Designing a minibinder for a SPOR domain

The starting design is a 75-residue minibinder that sets its N-terminal loop, its first strand and its second helix against strands and loops of a SPOR domain-containing protein from Desulfovibrio.

Target sequence: ASNARNAATPSAAQNQGQAPGATATQEQLYDYVFQAAAFKGEDDANRLRKRLEGRGLRTRLQKSGKVQLVMINLRGTERDADNLREELKRMKLGAPIQTSKKAVPGKSRKTAR

Starting binder: NSFLNANGGPQVYIDKERMVLGLALDGKTIAEVDLRENTTDEALAKFRAALERHAAELGVPVDEIEEFARDMLSD

This is the structural model for those sequences.
Amino acid sequence: ASNARNAATPSAAQNQGQAPGATATQEQLYDYVFQAAAFKGEDDANRLRKRLEGRGLRTRLQKSGKVQLVMINLRGTERDADNLREELKRMKLGAPIQTSKKAVPGKSRKTAR
Amino acid sequence: NSFLNANGGPQVYIDKERMVLGLALDGKTIAEVDLRENTTDEALAKFRAALERHAAELGVPVDEIEEFARDMLSD
Repeated sequence: ASNARNAATPSAAQNQGQAPGATATQEQLYDYVFQAAAFKGEDDANRLRKRLEGRGLRTRLQKSGKVQLVMINLRGTERDADNLREELKRMKLGAPIQTSKKAVPGKSRKTAR
Repeated sequence: NSFLNANGGPQVYIDKERMVLGLALDGKTIAEVDLRENTTDEALAKFRAALERHAAELGVPVDEIEEFARDMLSD
């Protein structure tokens, strides 16, 4: 039987046995937080932050003790998060640490209106 | 130079919701130390022991990573 679209599963419409071609594909949106880097100095941290923001990424500094953490906030699909990880590796920053991944309630890629 | 995490090197983090001090390589956790059941000094000692266990793969002197973790825990 066809399933309702669960957030993580690509599937046909809710009705039985068919993949209606008119149903838009939905991908679950998440709010991710990543730790991209850690610096002892704020100037070096902001330099990286500006570099990341120049690539369209949303960043902030988070202080932990004497250390400045460069954090990236991403609202997107799992594919968007994978693309971010690959981009950071290409920039020679290594894979970031995911510190949060929370489903955006009632929000998927919008398909109407 | 105080950039830890560069080029896929070791990473130190604190997860305040789970209250752990963590060590990761290339985004994957390899050790965590509980911050609820340890004083800061006890946690750093256990973290140091984890650093020693993984020393061959870290690529950065253990003392440097421990200092970074100590700085992250200081208030």

The binder's N-terminal loop runs along target residues A37 to K40, its first strand meets target Q35, A95 and I97, and its second helix covers target K40 and the region from S64 to L69. None of these binders has been made or tested, so all structures and outcomes are predictions. Each round swaps binder residues in the template, the best design so far. Residues belong to the binder unless marked as the target's.

Round 1. Loop residue N5 rests on target A37, while Q11, in the first strand, hydrogen-bonds to the backbone of target A95 and touches target I97. What does N5->V + Q11->L do?

Prediction: The modelled interface deteriorates sharply, and the binder has no reliable placement. Both swaps remove amide side chains, so lost hydrogen bonding is a plausible cause, though neither swap can be singled out.

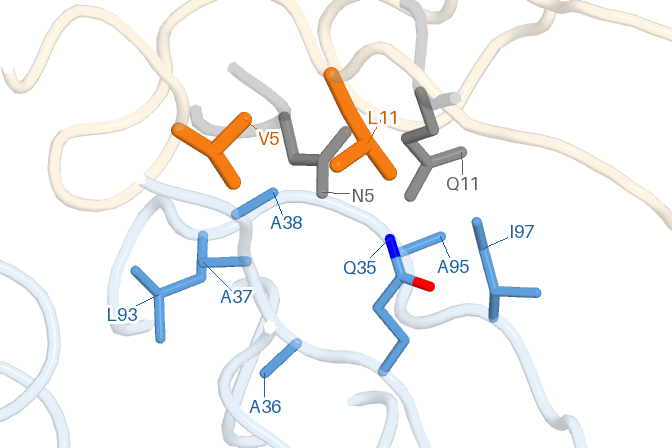
N5->V + Q11->L, with old side chains gray, new ones orange and target residues, including A37, A95 and I97, blue. Dashes in these pictures mark polar contacts in a single prediction; the discussion ignores those that don't recur across predictions.

Round 2. Loop residue F3 lies against target A37 and F39. In the second helix, D71 forms a salt bridge with target K40 and a backbone hydrogen bond with target K66. How does F3->L + D71->L fare?

Prediction: Predicted affinity rises, and this becomes the template. L3 makes a backbone hydrogen bond with target A38. L71 keeps the backbone bond and nestles against target K40, K66 and V67. Nonpolar contact with the valine and the lysines' carbon chains may outweigh the lost salt bridge, but either swap could supply the gain.

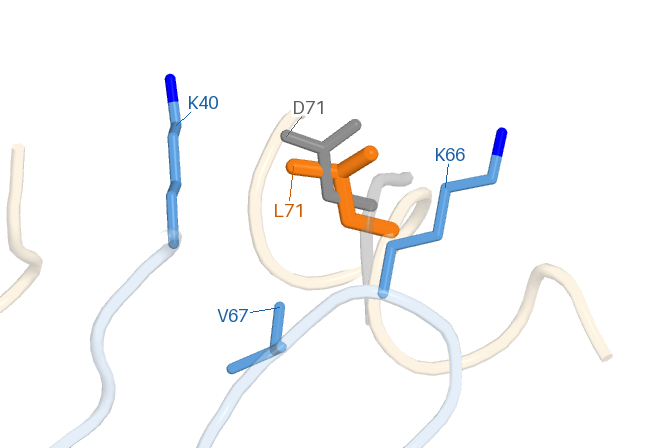
D71->L beside target K40, K66 and V67.

Round 3. V12, in the first strand, hydrogen-bonds through its backbone to target Q35. What follows from V12->P?

Prediction: Predicted binding is reduced. P12 keeps that bond, but neighbouring Q11 loses its bond to target A95, perhaps because proline's ring distorts the strand.

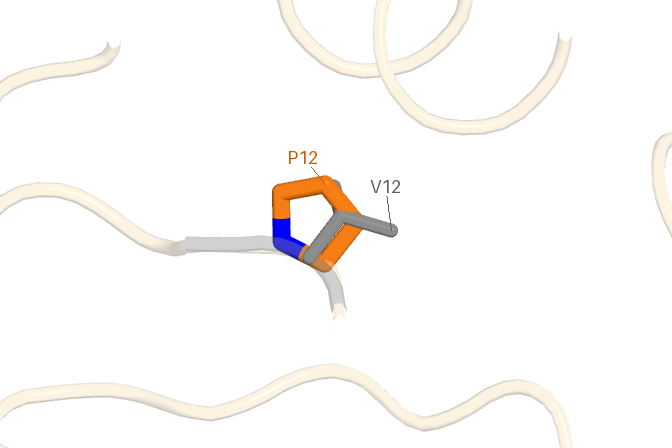
The site of V12->P.

Round 4. Loop residue L4 leans on target A37. What is the effect of L4->S?

Prediction: Predicted binding is essentially unchanged, and the template keeps L4. Serine only grazes target A36 and A37, which suggests that the leucine side chain contributes little.

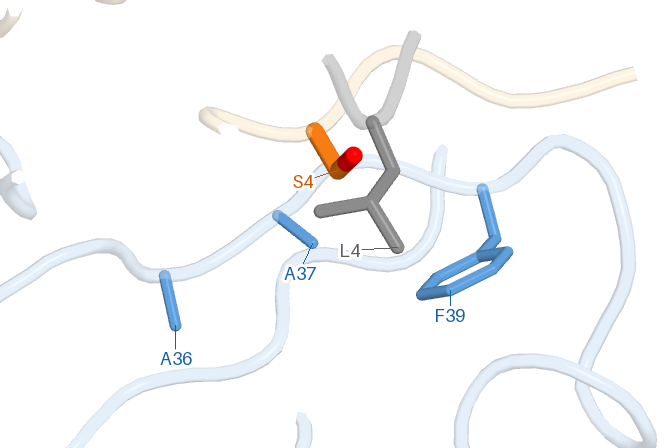
L4->S near target A36, A37 and F39.

Round 5. M72, in the second helix, contacts target S64, V67 and L69 and makes backbone hydrogen bonds to target S64 and G65. Loop residue S74 only brushes target G65 and K66. What happens with M72->N + S74->E?

Prediction: Predicted affinity falls steeply, and no dependable bound arrangement emerges. A short, polar asparagine probably cannot replace methionine on the target's nonpolar patch, although this round alone cannot separate the swaps.

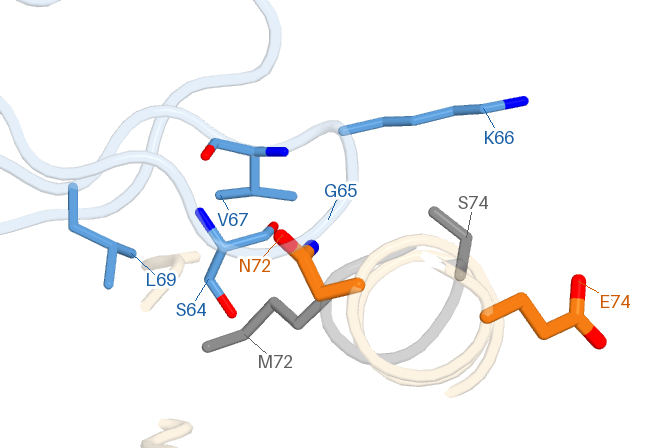
M72->N + S74->E laid onto the template's pose, with target S64, G65, K66, V67 and L69.

Round 6. M72 sits against target S64, V67 and L69, and the terminal D75 scarcely reaches target G65. What about M72->I + D75->Q?

Prediction: Predicted binding is greatly reduced, and the binder's position becomes uncertain. If position 72 is responsible, being nonpolar is not enough: the patch may need methionine's length and flexibility, which isoleucine and asparagine both lack.

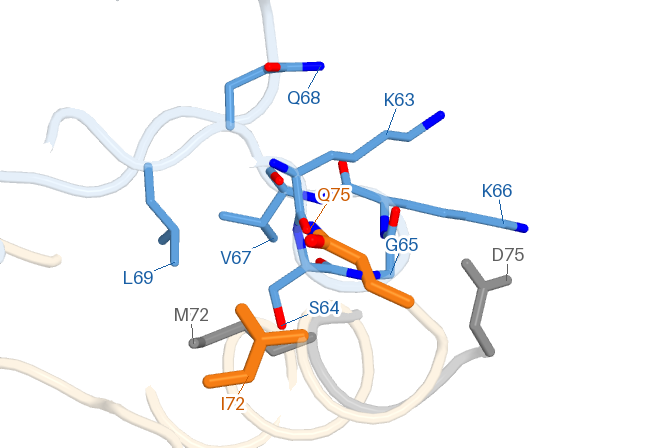
M72->I + D75->Q laid onto the template's pose, with target K63 through L69.

Round 7. V12 meets the target through its backbone bond to target Q35. How does V12->A compare?

Prediction: There is a large fall in predicted affinity. The bond survives and K16 gains contacts with target K63 and S64, but M72 no longer lies against target S64 and L69. Valine's bulk may support the binder's own structure, so that trimming it shifts distant contacts.

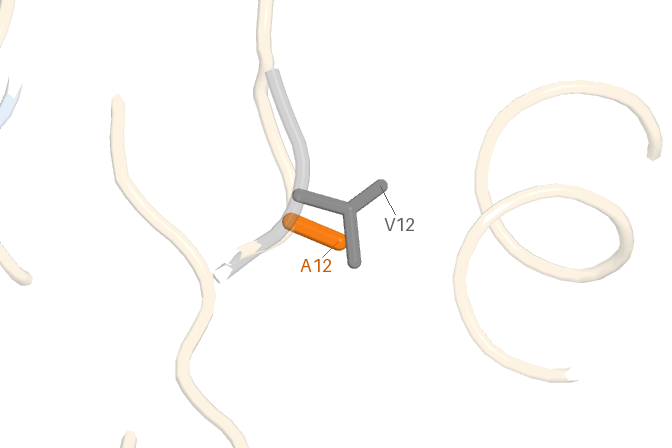
The site of V12->A.

Round 8. L4 touches target A37, and G27, in another loop, lies at the edge of target A95 and P96. What comes of L4->W + G27->Q?

Prediction: The modelled interface deteriorates badly. Q27 hydrogen-bonds to target R85 and touches target A95, but W4 finds no lasting contact. E17 loses a salt bridge to target K102, and M72 slips off target L69. Either larger side chain could be displacing the binder.

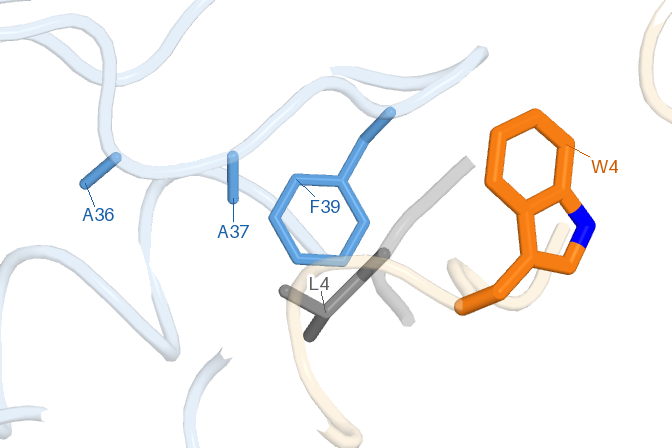
L4->W near target A36, A37 and F39.

Round 9. S74 makes only glancing contact with target G65 and K66. What does S74->E do alone?

Prediction: Predicted binding is improved, and the swap joins the template. E74 settles against target K66, where its negative charge likely complements the lysine. This points to M72->N as the damaging swap in round 5.

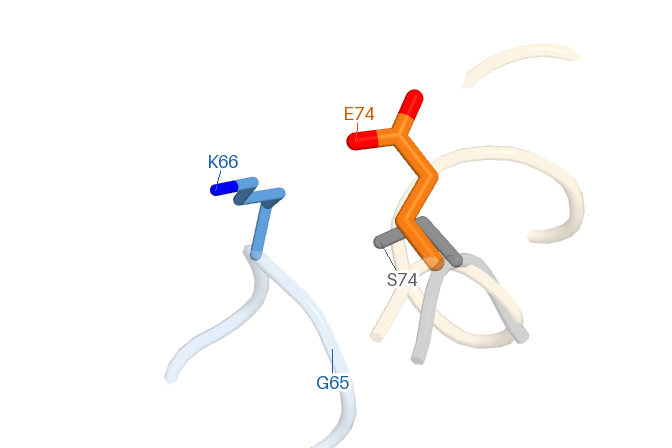
S74->E beside target G65 and K66.

Round 10. V12 still bonds through its backbone to target Q35. How does V12->P fare in this template?

Prediction: Again predicted affinity falls. The bond persists and Q11 gains contact with target Q35, but M72 loses its close fit to target S64 and L69. As with alanine, a change in the binder's internal support seems to spread to the interface.

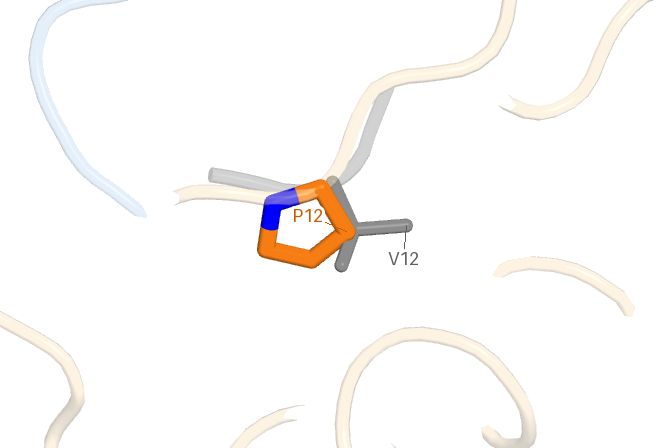
V12->P in close-up.

Round 11. L71 lies against target K40 and K66, and E74 also contacts target K66. What results from L71->Y + E74->R?

Prediction: Predicted binding is severely reduced, with no well-defined complex. Arginine brings positive charge next to a lysine, and tyrosine may be too bulky for leucine's place. Either or both could be responsible.

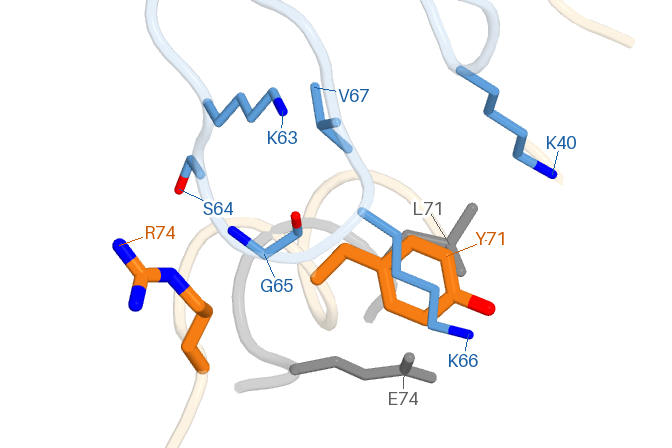
L71->Y + E74->R among target residues including K40, K66 and V67.

Round 12. V12 bonds to target Q35, and E67, in the second helix, forms a salt bridge with target K40. What does V12->K + E67->Y bring?

Prediction: Predicted affinity falls a long way, and the binder cannot be placed with confidence. Tyrosine cannot form the salt bridge, and lysine may disturb the strand that valine seems to support. Their separate effects are unknown.

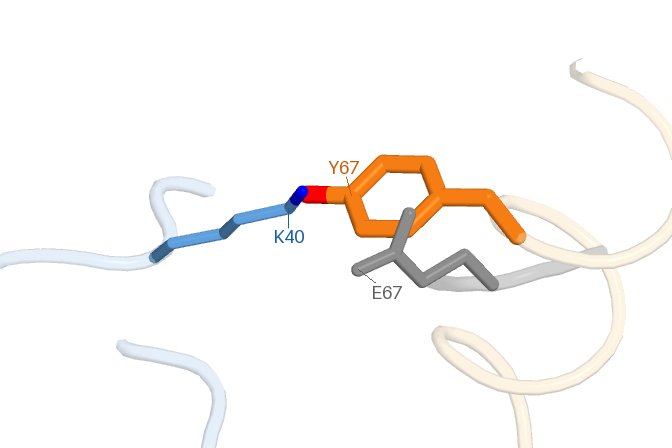
E67->Y laid onto the template's pose, beside target K40.

Round 13. E67 pairs with target K40. What is the effect of E67->Q, which keeps the size and removes the charge?

Prediction: The modelled interface deteriorates. Q67 has no persistent target contact, although E74 now forms a salt bridge with target K66. The negative charge at position 67 therefore appears to matter.

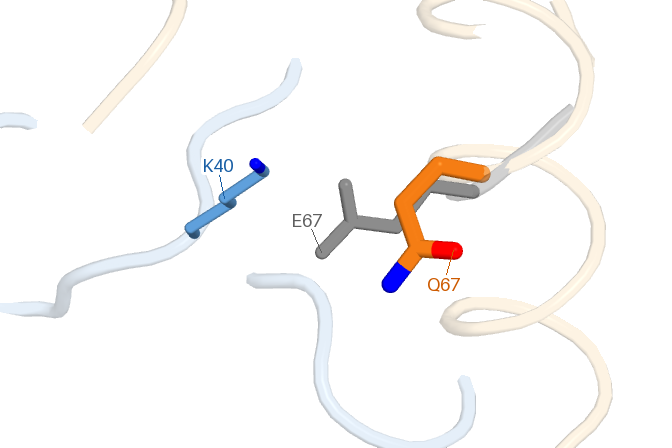
E67->Q beside target K40.

Round 14. From the second helix, F68 presses against target A38, F39, K40 and V67. How does F68->L do?

Prediction: Predicted binding is reduced. Of those partners, L68 retains only target V67. The broad aromatic ring probably spans both target segments in a way that leucine cannot.

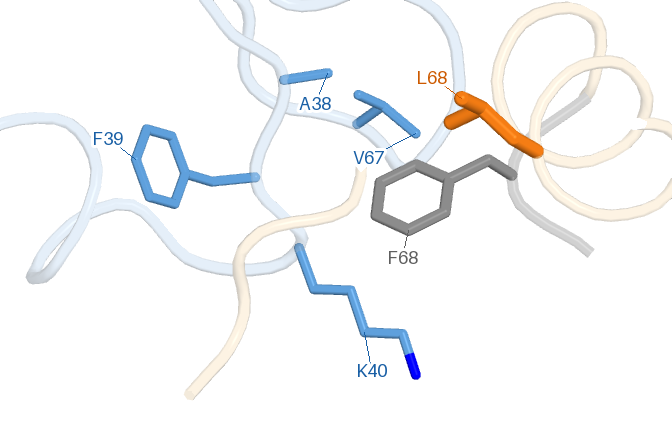
F68->L with target A38, F39, K40 and V67.

Round 15. L23, in the second strand, has no consistent contact with the target. What happens with L23->A?

Prediction: The modelled interface improves, and the swap is carried forward. A23 does not engage the target either, but S2 gains hydrogen bonds with target K40 and D44, and N5 with the backbone of target A36. Meanwhile A24 loses contact with target I97, and M72 its bond to target S64. A small internal rearrangement may seat the N-terminal loop better, though the contacts do not show how.

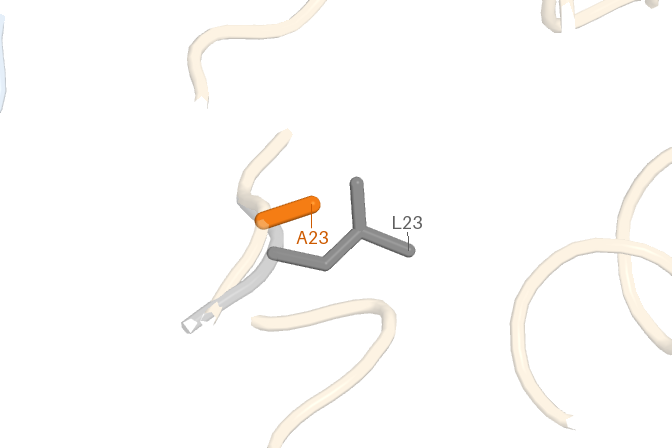
The site of L23->A.

Round 16. L4 now touches target A38 and shares a backbone hydrogen bond with it. What follows from L4->P?

Prediction: Predicted affinity falls sharply. P4 has no stable contact, S2 loses its bonds to target K40 and D44, and N5 its bond to target A38. Proline lacks a backbone NH and restricts the chain's shape. Since serine is tolerated in round 4, the backbone is probably what counts here.

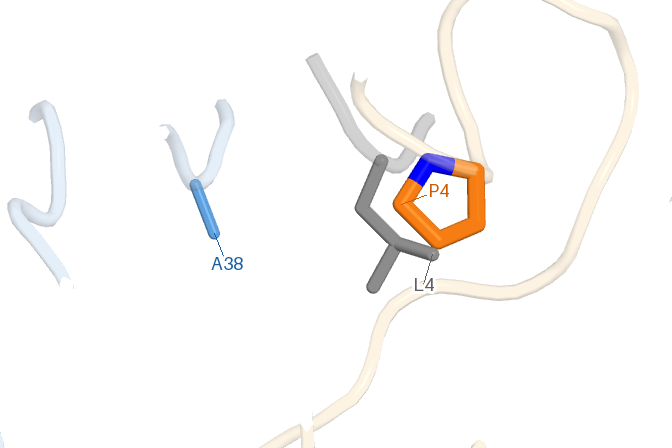
L4->P beside target A38.

Round 17. L3 rests on target F39. What does L3->Y do?

Prediction: Predicted binding is reduced. Y3 merely skims target A38, and N5 loses its bond to that residue's backbone. The larger, more polar ring may fit poorly and unsettle the loop.

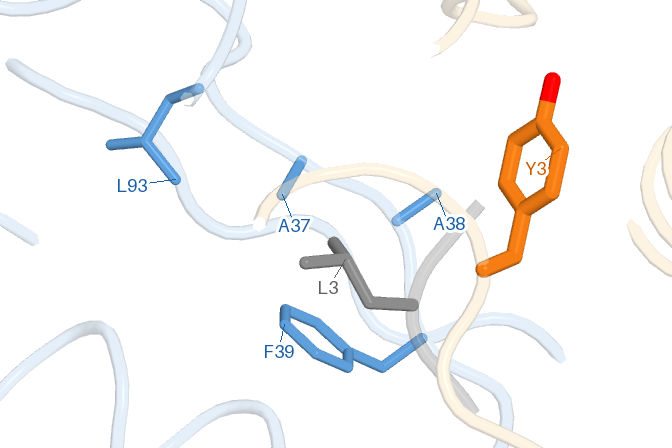
L3->Y near target A37, A38, F39 and L93.

Round 18. L3 contacts target F39, and loop residue G8 shares a backbone hydrogen bond with target K92. How does L3->Y + G8->T fare?

Prediction: The modelled interface deteriorates greatly. Y3 hardly reaches target F39 and L93, T8 has no lasting contact, and N5 loses its hold on target A37 and A38. The loss exceeds that of L3->Y alone, suggesting that the loop relies on glycine's small size or backbone freedom.

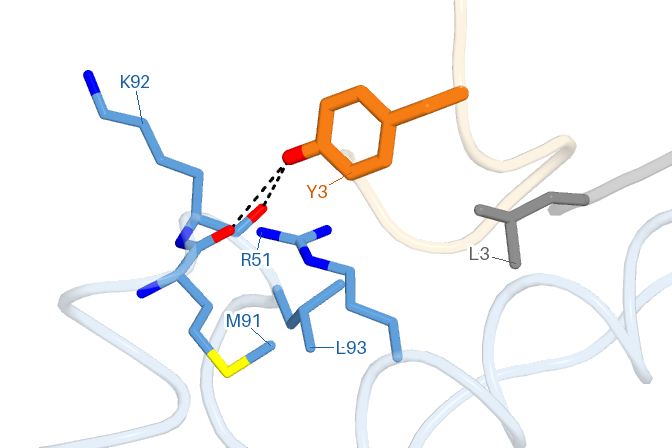
L3->Y with the template laid onto the new pose, near target R51, M91, K92 and L93.

The best design is that of round 15, carrying F3->L + L23->A + D71->L + S74->E. Its predicted binding is greatly improved over the start, and its interface is modelled with confidence.

Final binder: NSLLNANGGPQVYIDKERMVLGAALDGKTIAEVDLRENTTDEALAKFRAALERHAAELGVPVDEIEEFARLMLED

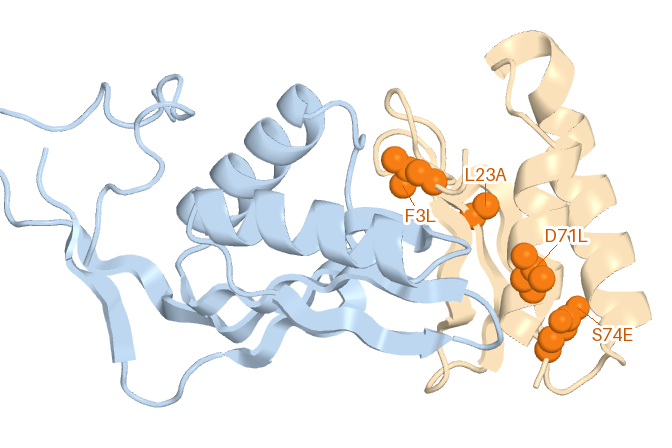
The final complex, with the target pale blue, the binder pale orange and the side chains that differ from the start as orange spheres.

Against this target, the predictions favor an N-terminal loop that hydrogen-bonds along the backbone of target A36, A38, K40 and K92. That calls for leucine over tyrosine at position 3, a backbone free to bond at 4 and probably glycine at 8. In the first strand they favor valine at 12, with Y13 lying on target I97. The amides N5 and Q11 bond to the target's backbone and are worth keeping, though they are only assessed together. Away from the interface, alanine is preferred to leucine at 23.

In and just beyond the second helix, the predictions favor nonpolar side chains flanked by acids: an aromatic ring at 68, probably leucine at 71, and methionine at 72 over target V67 and L69, with glutamates at 67 and 74 facing target K40 and K66. They argue against proline at 4 or 12, shorter side chains at 12, 68 or 72, and loss of the charge at 67. Less certainly, they also disfavor a bulky ring at 71 combined with a positive charge at 74.